Target, the UPF0305 protein MCBB_1428 from Methanobacterium: MKTSELLLKLKKEVERYKEIVKAPEKTDNSINSIMSRYNYENFQEILTSSINREDEDVDDFMVEDLKMRIDHYFSLYAPEDKSFREFIKIISTYLVFVAKKPLHPPGTVFKDGYRVYKGKDRYICTGKRKFMAEELSLCRYCICRF

Starting design, an 88-residue minibinder: PETVAELLRRLLNAVRDGGDNKATIRAAYEEVAREVRALTSEDAEEVADALEFIENGFDVYLDDESEYGMSHPELYEFLSDFVAEVEQ

The site on the target consists of strand residues G107, R115, Y117, K118, I124 and C125, loop residues P106, G119 to R122, T126, R145 and F146, and R129 on a helix. It mixes basic side chains with aromatic and aliphatic surface. The binder meets it with helix 3, helix 4 and the loop between them. All structures and binding outcomes here are computational estimates, and none has been measured.

## Round 1: D43N

Binder D43 sits in a loop and has no lasting contact with the target. Replacing it with the neutral amide leaves predicted affinity about level. N43 also stays clear of the target, so this charge probably matters little. The starting design remains the running best.

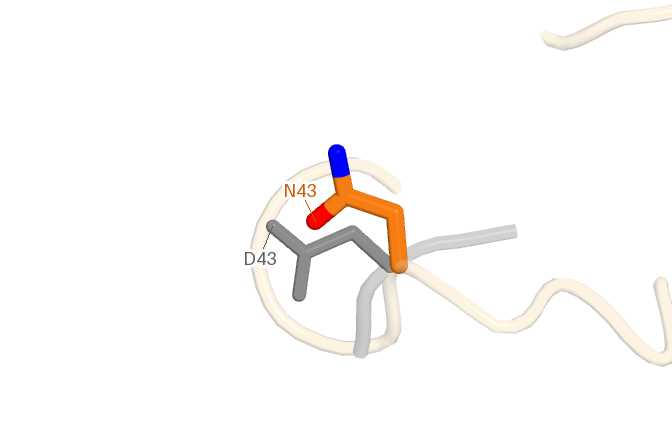
D43N, with the old side chain in gray and the new one in orange; target residues, blue in these close-ups, are too distant to appear. In every panel, a dashed line is a polar contact in that particular model; the text counts only contacts that most of the models share.

## Round 2: G57A

G57, in binder helix 3, just grazes target I124. The mutation is predicted to boost binding and joins the running best. A57 touches I124 just as lightly, while binder E55 loses its salt bridge to target R122 and binder F82 eases away from target R129. The contacts do not explain the gain, but alanine may steady the helix better than glycine.

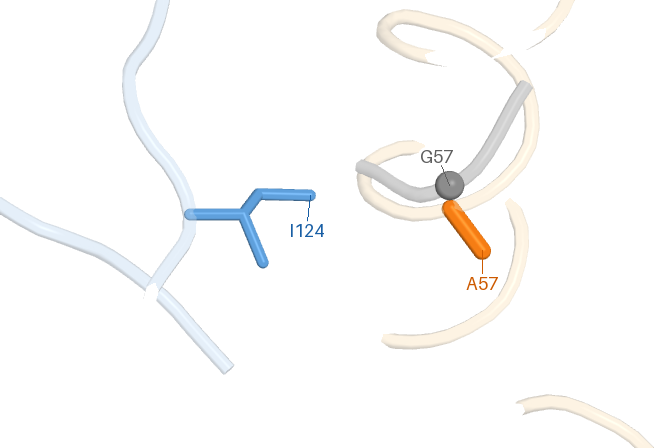
G57A beside target I124.

## Round 3: S80A

S80 lies in binder helix 4 and does not engage the target. Alanine is predicted to be harmless but no better, and is not kept. A80 makes no contact either, which suggests that the hydroxyl is unimportant here.

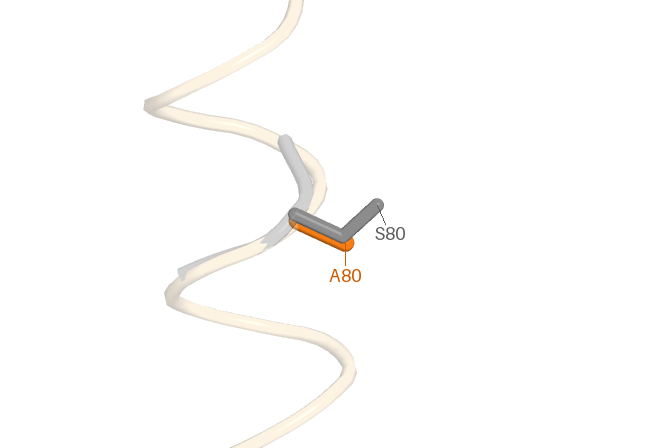
S80A, with no target residue near enough to draw.

## Round 4: F82H

In the running best, F82 on binder helix 4 only brushes target R129. Predicted affinity hardly moves with histidine, so F82 stays. H82 lightly touches target R129 and F146, and such a marginal position seems to accept either ring.

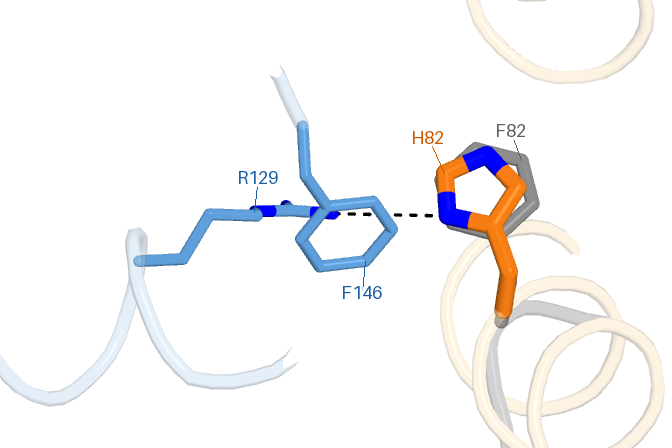
F82H with target R129 and F146.

## Round 5: F53Y

F53, in binder helix 3, rests against target F146. Adding a hydroxyl brings a predicted loss, and the mutation is dropped. Y53 keeps that contact and reaches target R129, while binder N56 now also leans on F146. The added contacts do not account for the loss; possibly the polar group is poorly accommodated here.

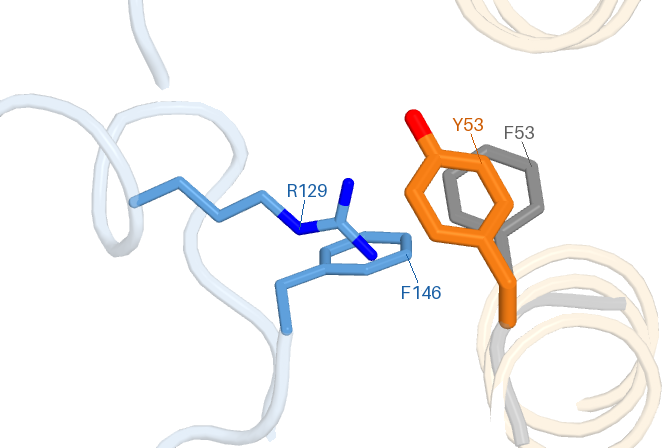
F53Y with target R129 and F146.

## Round 6: F78I

F78, in binder helix 4, lies against target T126 and F146. With isoleucine, predicted affinity falls, so F78 is retained. I78 touches both residues and target Y117 too, but the salt bridge from binder E85 to target R129 disappears. A short, branched side chain may fill this space less well than a flat ring.

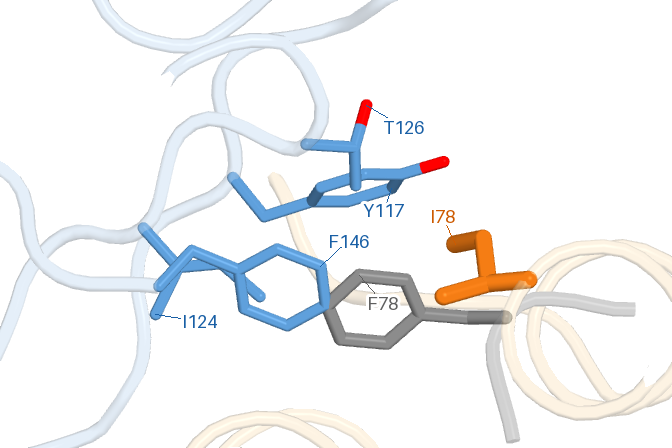
F78I among target Y117, I124, T126 and F146.

## Round 7: G69E

G69, in the binder loop after helix 3, makes glancing contact with target Y117 and K118. Glutamate is predicted to be harmful and is discarded. E69 skims only Y117. Binder D59 loses its hydrogen bond to the backbone of target K120, and binder V60 pulls away from target K118 and G119. Glycine probably permits a loop shape that keeps these neighbours seated.

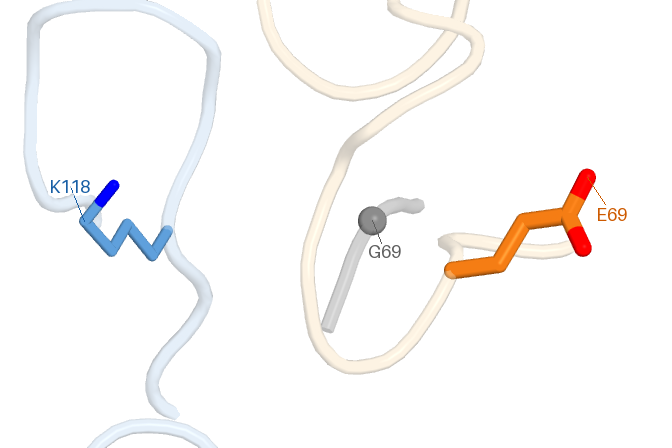
G69E near target K118.

## Round 8: F78Y

Binder F78, which contacts target T126 and F146, now becomes tyrosine. Predicted affinity rises, and Y78 joins A57 in the running best. The ring trades F146 for target I124 while keeping T126, and binder F82 settles back against target R129. The likely benefit is a better-seated aromatic ring, since no hydrogen bond from the new hydroxyl is evident.

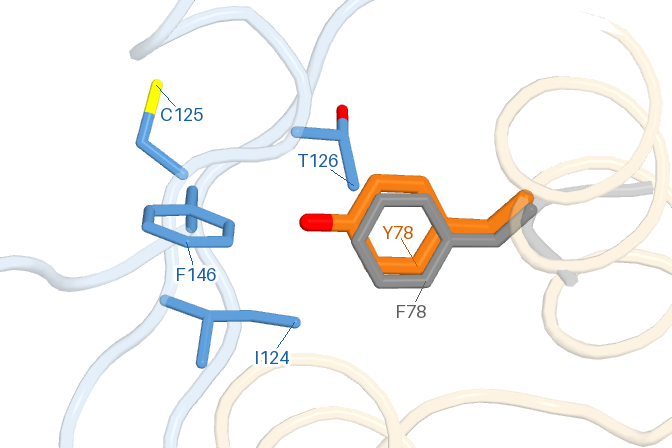
F78Y with target I124, C125, T126 and F146.

## Round 9: E74M

E74, in binder helix 4, forms a salt bridge with target R115 and both hydrogen-bonds to and lies against target Y117. Methionine causes a large predicted loss and is rejected. M74 still touches Y117 but can make neither polar interaction, and binder D59 loses its bond to the target K120 backbone. The carboxylate appears to be an anchor that nonpolar contact cannot replace.

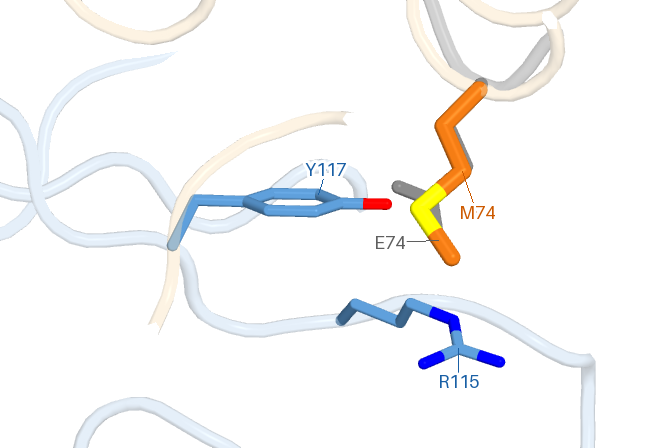
E74M with target R115 and Y117.

## Round 10: A38G

A38 belongs to binder helix 2 and has no regular contact with the target. The change to glycine is predicted to be neutral, and the running best stands. G38 is likewise out of contact, and any cost to the helix seems not to reach the interface.

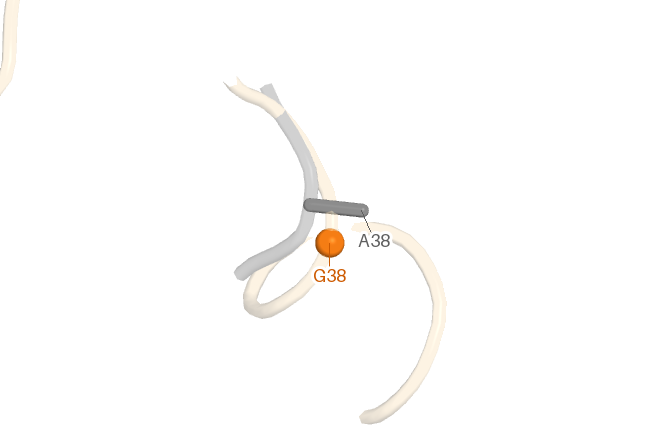
A38G, with no target residue within drawing range.

## Round 11: Y78L

Binder Y78 sits against target I124 and T126. Leucine is predicted to diminish binding sharply, so tyrosine stays. L78 touches T126 and F146 but gives up I124. Binder N56 loses both I124 and its hydrogen bond to the target F146 backbone, and binder E52 also lets go of F146. Taken with F78I, this suggests that an aromatic ring here supports the surrounding contacts better than an aliphatic chain.

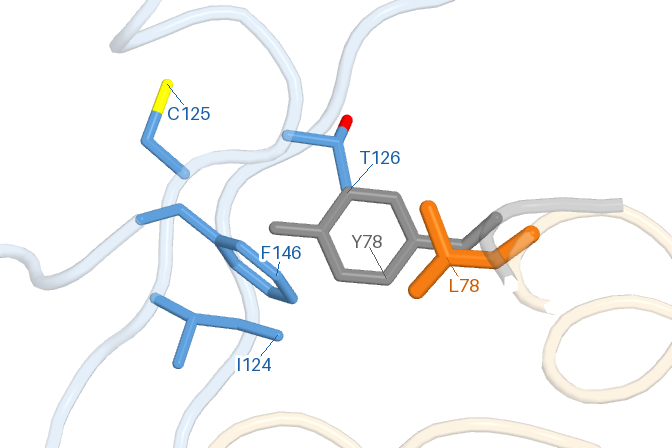
Y78L with target I124, C125, T126 and F146.

## Round 12: D63S

D63, in the binder loop, touches target G119 and K120 and hydrogen-bonds to the K120 backbone. Serine makes little predicted difference and is not carried forward. S63 keeps only the G119 contact. The lost bond seems dispensable, perhaps because binder D59 also holds the K120 backbone.

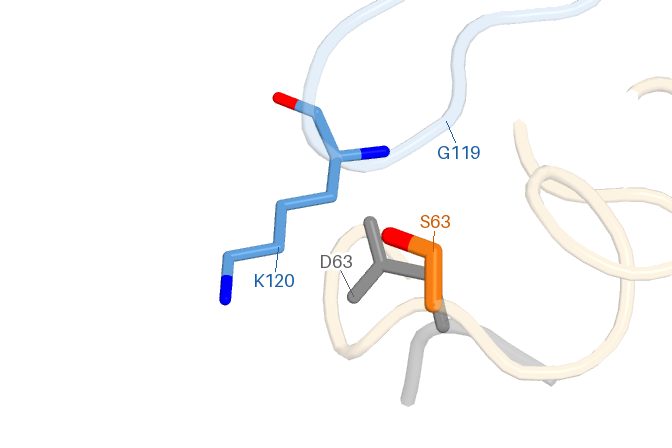
D63S beside target G119 and K120.

## Round 13: N56A

N56, in binder helix 3, contacts target R122, I124 and R145, with hydrogen bonds to R122 and the F146 backbone. Predicted affinity holds roughly steady with alanine, and N56 stays. A56 touches only R122 and I124. Binder D59 loses its salt bridge to R122, and binder F82 its contact with target R129. However, binder E52 gains a salt bridge to R145 and D59 moves against target G119 and K120, which may compensate.

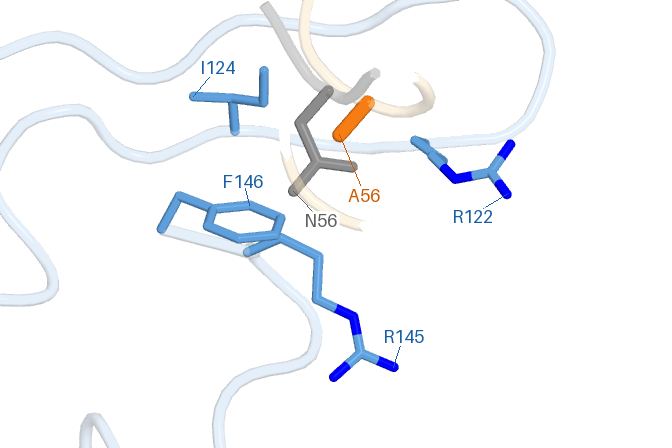
N56A with target R122, I124, R145 and F146.

## Round 14: S66Y

S66, in the binder loop, hydrogen-bonds to the backbone of target K118. Tyrosine is predicted to diminish binding and is set aside. Y66 lies against target G119 and K120, but the hydrogen bond is gone. A small polar side chain apparently suits this exposed backbone better than a bulky ring.

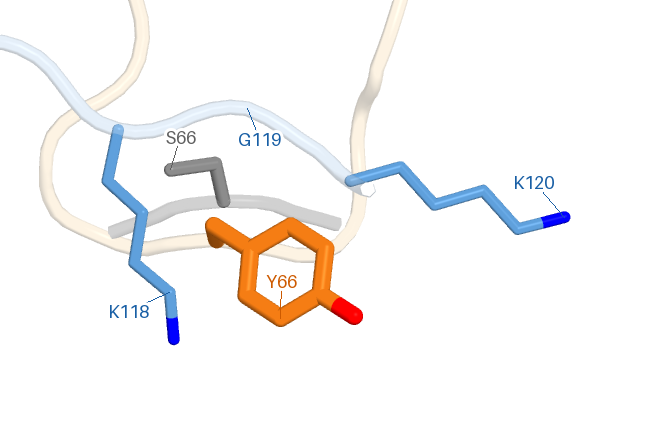
S66Y with target K118, G119 and K120.

## Round 15: N56D

Binder N56, lying among target R122, I124 and R145 and bonded to R122 and the F146 backbone, now becomes aspartate. Predicted affinity falls, and the running best is unchanged. D56 forms salt bridges with both arginines, binder E52 also pairs with R145, and binder Y78 bonds to the F146 backbone. Position 56 loses its own bond to that backbone, and E52 leaves F146. Since alanine is tolerated without that bond, the likelier cost is a partly buried charge crowded between binder E52 and D59.

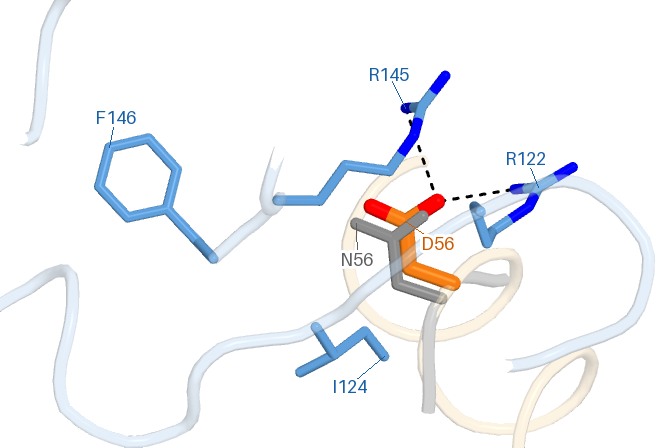
N56D with target R122, I124, R145 and F146.

## Round 16: D49E

D49, in binder helix 3, only just reaches target F146. Glutamate is predicted to be helpful and enters the running best. E49 rests properly against F146, probably because its extra methylene extends its reach without changing the charge. Glutamate also tends to suit a helix better than aspartate.

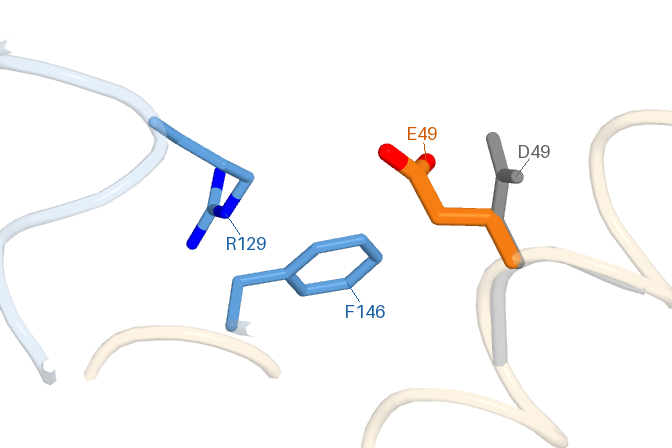
D49E with target R129 and F146.

## The resulting design

The best design overall carries D49E, G57A and F78Y: PETVAELLRRLLNAVRDGGDNKATIRAAYEEVAREVRALTSEDAEEVAEALEFIENAFDVYLDDESEYGMSHPELYEYLSDFVAEVEQ

Its predicted binding is far better than that of the starting design, and its interface is modelled with confidence.

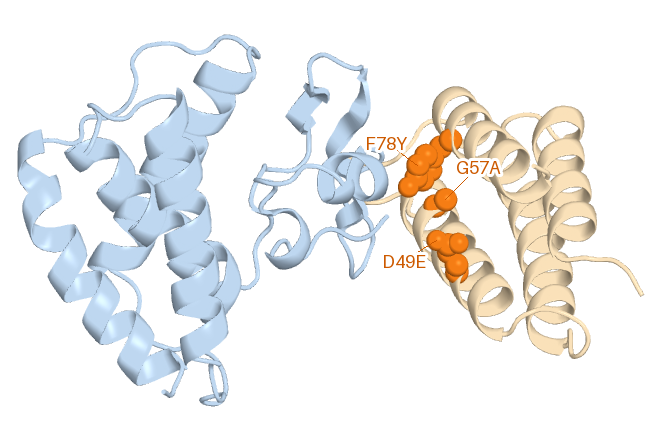
The final complex, with the target in pale blue, the binder in pale orange and the side chains that differ from the start as orange spheres.

## What this target wants

The predictions favor a carboxylate at binder position 74, facing target R115 and Y117, and an aromatic ring at 78, with tyrosine against target I124 and T126 the best of those tried. Around target F146, they favor phenylalanine at binder 53 and the reach of glutamate at 49. Alanine is preferred to glycine at 57, while the loop does better with serine at 66, bonding to the target K118 backbone, and glycine at 69.

Binder D59, V60, Y68, M70 and E85 also line the interface, though they are never mutated. Positions 38, 43, 63, 80 and 82 tolerate the substitutions tried, and 56 accepts either asparagine or alanine.

The predictions argue against methionine at 74, aliphatic side chains at 78, and tyrosine at 53 or 66. Although the site is basic, new acidic residues at 56 and 69 are predicted to be harmful, even when, as at 56, they form salt bridges.